Researcher: The target is a methyltransferase domain-containing protein from Bacillales.

Target sequence: MDSLRFDPEKKDQLDSLERRKLLPADKLLNLLPIEKNHVVLDLGAGTGYFTIPVSHMTQGTVYALDIESEMLDHLKGNIQDQHISNIQLLEASVAEIPLPNNSIDIIIASLVLHAVKPLSAGLSEIVRVMKEGAHILCFDWDTKDSPIGPEMGIRVSSSDMEKALTDAGLTVMKHVTPTEYLYIFIAKK

Starting minibinder: SMTMEEIKVPLDKRLAEERRRIERESRAAGGSGEETRREDERKFQYVKMYLWKVYLTEAFFPDD

Modeller: All structures and binding effects here are computed predictions, not measurements.

Researcher: In the binder's second helix, Lys53 hydrogen-bonds to the target's Gly44 backbone and lies against Tyr49, Phe50 and Ser110. Binder Glu58 touches target Pro24 and hydrogen-bonds to Tyr49. Characterise the outcome of K53S/E58W.

Modeller: Impaired binding is predicted. Ser53 keeps only target Tyr49, and Trp58 only Pro24. Serine probably lacks the necessary reach, though either substitution could be responsible.

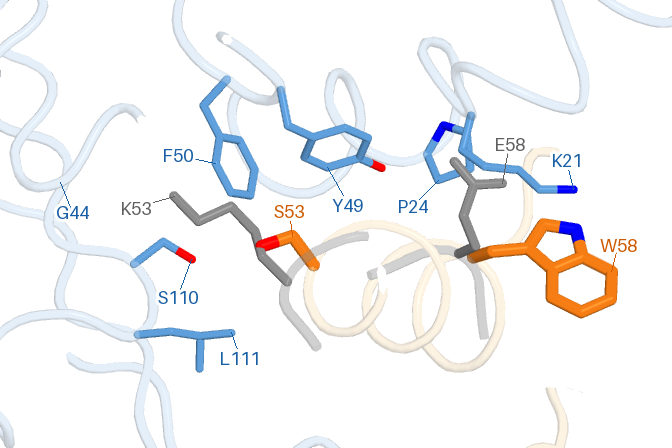
K53S/E58W near target Pro24, Gly44 and Tyr49, with old side chains gray, new ones orange and target residues blue. Dashes in these pictures mark polar contacts in a single prediction; only those that persist from model to model count as bonds in the text.

Researcher: Binder Met4, in the first helix, contacts target Trp141, Pro147, Ile148, Tyr181 and Leu182, while binder Trp52 covers Trp141, Gly149 and Pro150. Does M4V/W52L weaken or strengthen the grip?

Modeller: It weakens the predicted grip greatly. Val4 loses target Trp141 and Leu182, and Leu52 only grazes the surface. The smaller side chains likely underfill this hydrophobic patch.

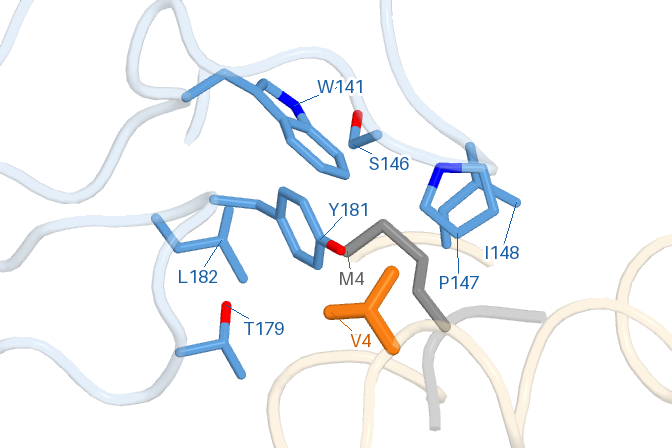
M4V beside target Trp141, Pro147 and Leu182.

Researcher: Binder Glu5 and Lys8 rest on target Pro147, with Lys8 also reaching Ile148. Does E5F/K8Y do anything to binding?

Modeller: Yes, predicted binding weakens. Phe5 finds no stable partner, Tyr8 adds none, and binder Met4 loses target Trp141 and Ile148. The rings together may unsettle the first helix.

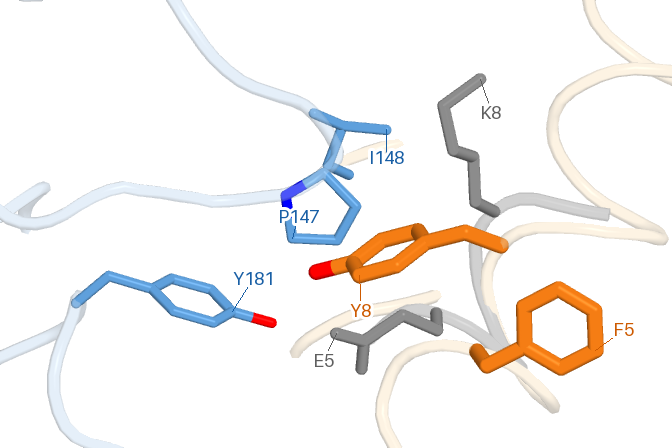
E5F/K8Y near target Pro147 and Ile148.

Researcher: Binder Thr57 sits among target Pro24, Leu28, Tyr49 and Phe50. Your call on T57V: keep, cut or indifferent?

Modeller: Indifferent; predicted binding is flat, so the baseline stands. Val57 trades target Leu28 and Phe50 for Phe139. Its threonine-like shape probably makes it an easy fit.

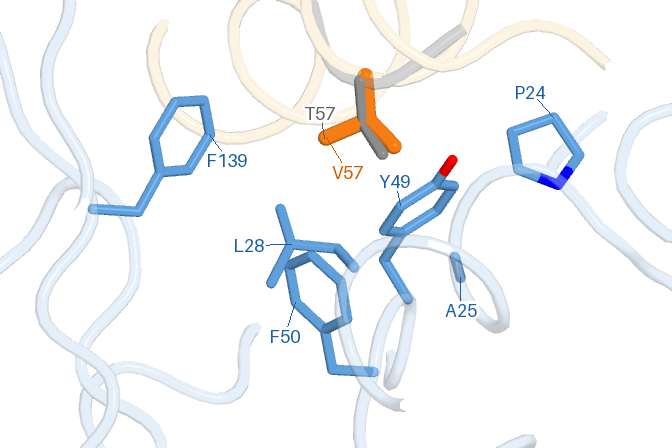
T57V among target Pro24, Tyr49 and Phe139.

Researcher: Binder Arg14 has no lasting contact, Lys43 brushes target Glu70, and Glu58 bonds to target Tyr49. Characterise R14Q/K43N/E58V.

Modeller: Essentially unchanged predicted binding. Gln14 and Asn43 hold nothing steadily, and Val58 keeps only target Pro24. The binder shifts, losing Arg42's salt bridge to target Glu68 but gaining contacts with Met71, Leu111 and Phe139, which may compensate.

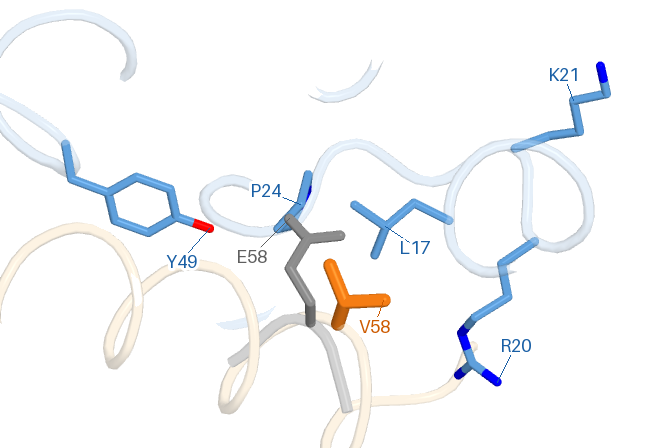
E58V near target Pro24 and Tyr49.

Researcher: With binder Lys8 on target Pro147 and Ile148, and binder Glu58 on Pro24 and Tyr49, does K8R/E58Q loosen or tighten the hold?

Modeller: Neither, in the prediction. Arg8 preserves lysine's contacts, while Gln58 loses the hydrogen bond to target Tyr49. That bond again looks dispensable.

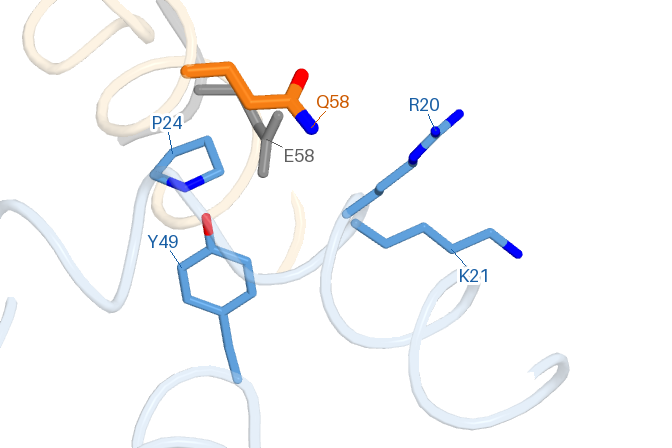
E58Q beside target Pro24 and Tyr49.

Researcher: Binder Met4 lies by target Trp141, and Met49 skims Leu111 and His114. Binder Tyr50 hydrogen-bonds to target Thr47 and touches Tyr49 and Met71. Does M4F/M49F/Y50Q make any difference?

Modeller: Not really; it is predicted to be neutral. Phe4 keeps methionine's partners and adds target Ser146 and Thr179. Phe49 remains peripheral, and Gln50 touches only target Gly46. Gains and losses may cancel.

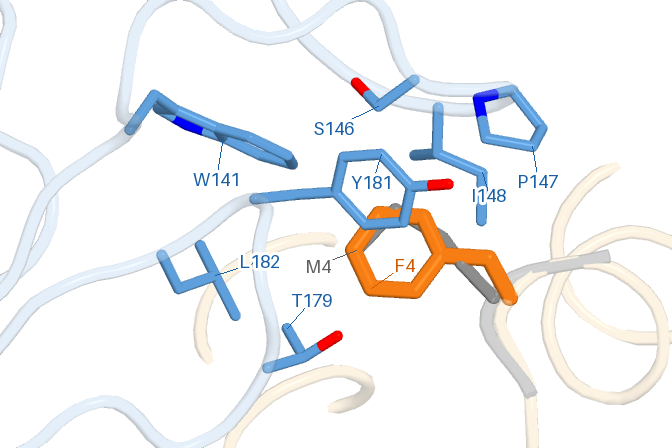
M4F against target Trp141, Ser146 and Thr179.

Researcher: The baseline still has Met4 against target Trp141 and its neighbours. Keep, cut or indifferent on M4Y?

Modeller: Cut; predicted binding worsens sharply, and the binder cannot be placed reliably. Phenylalanine was tolerated alongside other substitutions, so tyrosine's hydroxyl may be the problem, but there are no dependable contacts to confirm it.

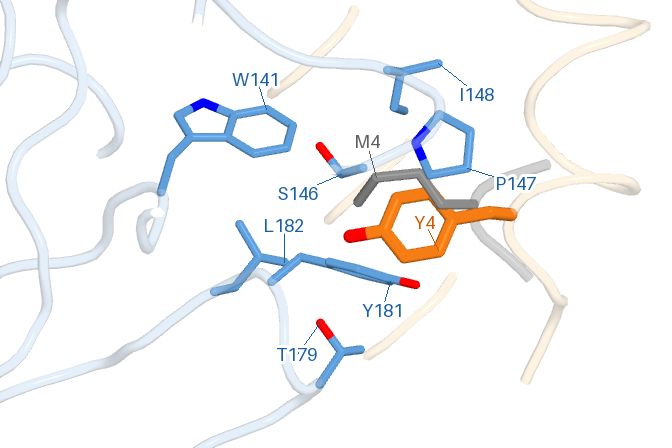
M4Y with target Trp141, Tyr181 and Leu182.

Researcher: Binder Tyr46, in the second helix, leans on target Ile67 and Glu68. What is the outcome of Y46A?

Modeller: Improved predicted binding, making this the baseline. Ala46 touches target Glu68 and Met71. Binder Arg42 now also packs against Glu68, and Lys53 gains a hydrogen bond to target Ser110. Removing the ring may let the helix settle more snugly.

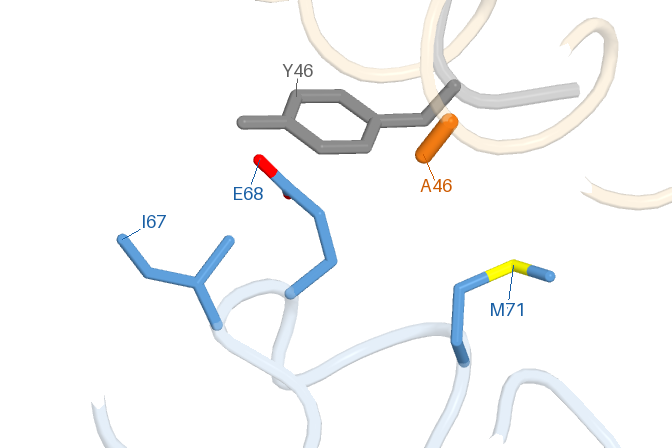
Y46A beside target Ile67, Glu68 and Met71.

Researcher: In the starting model, binder Leu56 meets target Trp141 and Leu182, and binder Phe61 spans Pro24, Lys27, Leu28, Pro178 and Ile184. Does L56F/F61R weaken or strengthen the grip?

Modeller: The predicted grip is much weaker, with no trustworthy binding arrangement. Phe56 could crowd its site, and Arg61 would bring positive charge to a largely nonpolar patch beside target Lys27. Their effects cannot be separated.

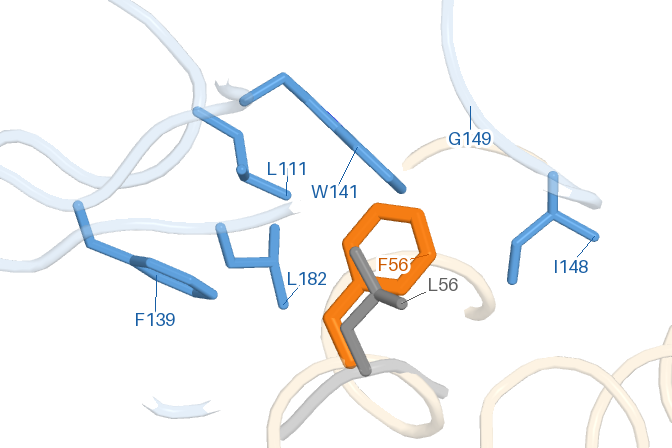
L56F near target Phe139, Trp141 and Leu182.

Researcher: Binder Glu17, in the first helix, makes no consistent target contact. Does E17R do anything?

Modeller: Not to predicted binding. Arg17 is equally unengaged, which probably explains why reversing the charge matters so little.

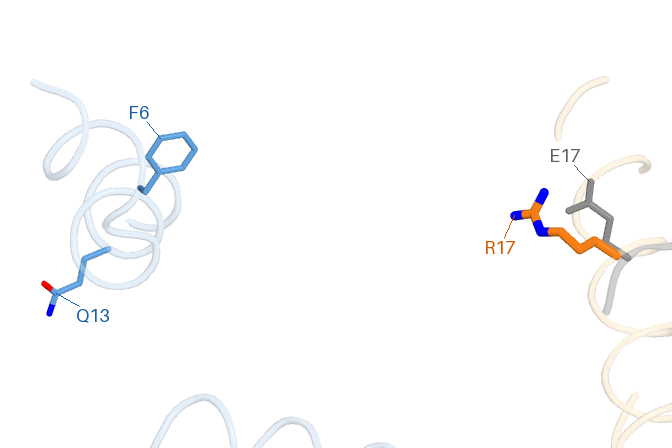
E17R with target Phe6 and Gln13.

Researcher: Binder Tyr50 now touches target Gly46, Thr47, Tyr49 and Met71, hydrogen-bonding to Thr47 and the Tyr49 backbone. Binder Phe60 rests on target Thr179 and Leu182. Your call on Y50D/F60L?

Modeller: Keep; predicted binding improves, and both enter the baseline. Asp50 leaves target Tyr49 but hydrogen-bonds to both Thr47's side chain and its backbone. Leu60 moves to target Phe139 and Pro178. A compact carboxylate plausibly suits this glycine-rich loop, although neither substitution can take sole credit.

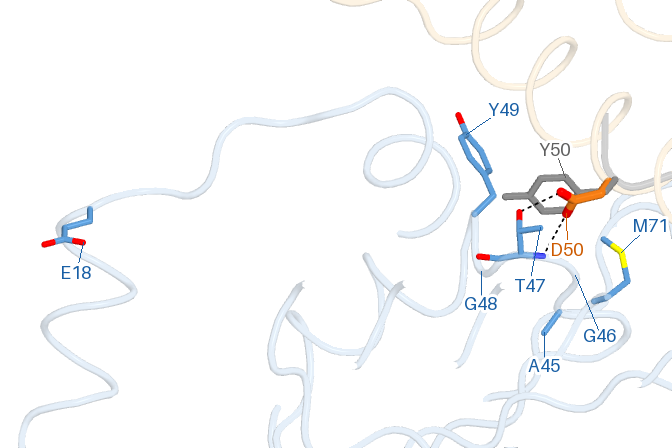
Y50D beside target Gly46, Thr47 and Met71.

Researcher: Binder Lys43 now forms a salt bridge with target Glu70, and binder Thr57 contacts Pro24, Tyr49 and Phe50. Characterise K43Y/T57Q.

Modeller: Binding is predicted to suffer. Tyr43 gives up the salt bridge, though it hydrogen-bonds to target His74. Gln57 bonds to target Tyr49 but loses Phe50, while binder Glu58 and Phe61 slip off Pro24. The lost charge pair, or a longer polar residue in a hydrophobic spot, could explain it.

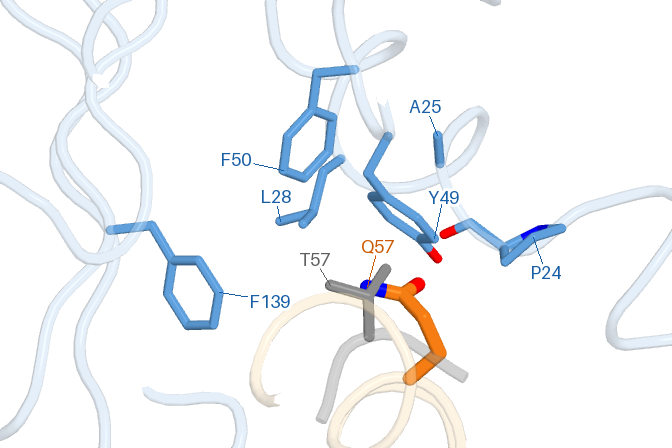
T57Q near target Pro24, Tyr49 and Phe50.

Researcher: Binder Thr57 retains those contacts in the baseline, Ala59 has no steady partner, and the backbone of Pro62, just past the helix, hydrogen-bonds to target Lys27. Does T57V/A59G/P62G loosen or tighten the hold?

Modeller: It tightens the predicted hold, and all three join the baseline. Val57 adds target Leu28 and Phe139. Gly59 stays free and Gly62 hardly engages, while binder Phe61 takes over the backbone bond to Lys27 and regains Pro178. T57V alone was neutral earlier, so the gain may depend on the flexible glycines or the intervening substitutions.

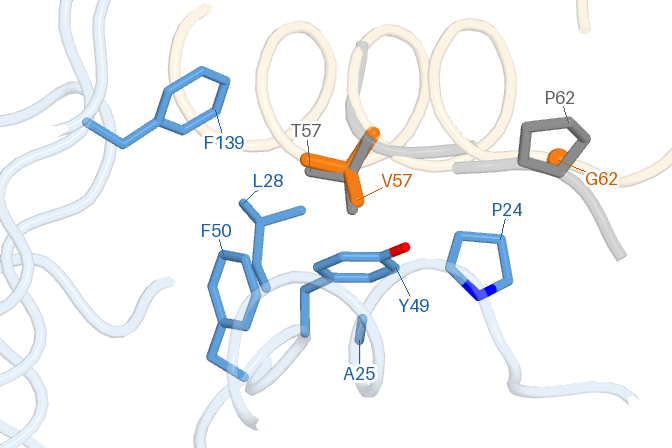
T57V and P62G, with target Pro24, Leu28 and Phe139.

Researcher: Binder Glu5 touches target Pro147. Does E5W affect binding?

Modeller: Not really; the prediction is neutral, so Glu5 stays. Trp5 also reaches target Tyr181, but the extra contact brings no evident benefit.

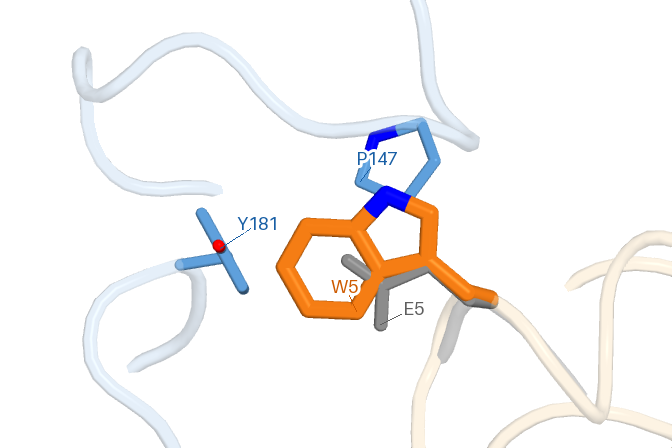
E5W beside target Pro147 and Tyr181.

Researcher: Which design is best overall?

Modeller: The one carrying Y46A/Y50D/T57V/A59G/F60L/P62G. It is predicted to bind far better than the start, with a confidently modelled interface.

Final sequence: SMTMEEIKVPLDKRLAEERRRIERESRAAGGSGEETRREDERKFQAVKMDLWKVYLVEGLFGDD

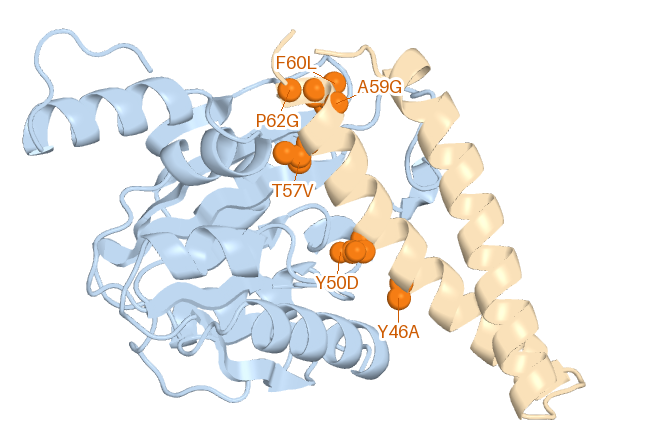
The final complex, with the target pale blue, the binder pale orange and side chains differing from the start as orange spheres.

Researcher: What does this target want from a binder?

Modeller: The predictions favor hydrophobic coverage of two patches. Binder Met4, Trp52 and Leu56, supported by Ile7 and Leu11, cover the region around target Trp141 and Ile148. A compact Val57 and aromatic Phe61 meet the region around target Pro24 and Leu28.

They also favor a small residue at binder position 46, Asp50 bonding to target Thr47, and a long Lys53 reaching the Gly44 backbone. Binder Arg42, Lys43 and Asp63 complement the charges of target Glu68, Glu70 and Lys27. Leu60 and glycines at 59 and 62 belong to improved combinations, while binder positions 5, 17 and 58 look tolerant.

Avoid tyrosine at binder position 4. On the evidence of paired substitutions, also avoid shrinking 4 and 52, aromatics at both 5 and 8, Ser53 with Trp58, Tyr43 with Gln57, and Phe56 with Arg61.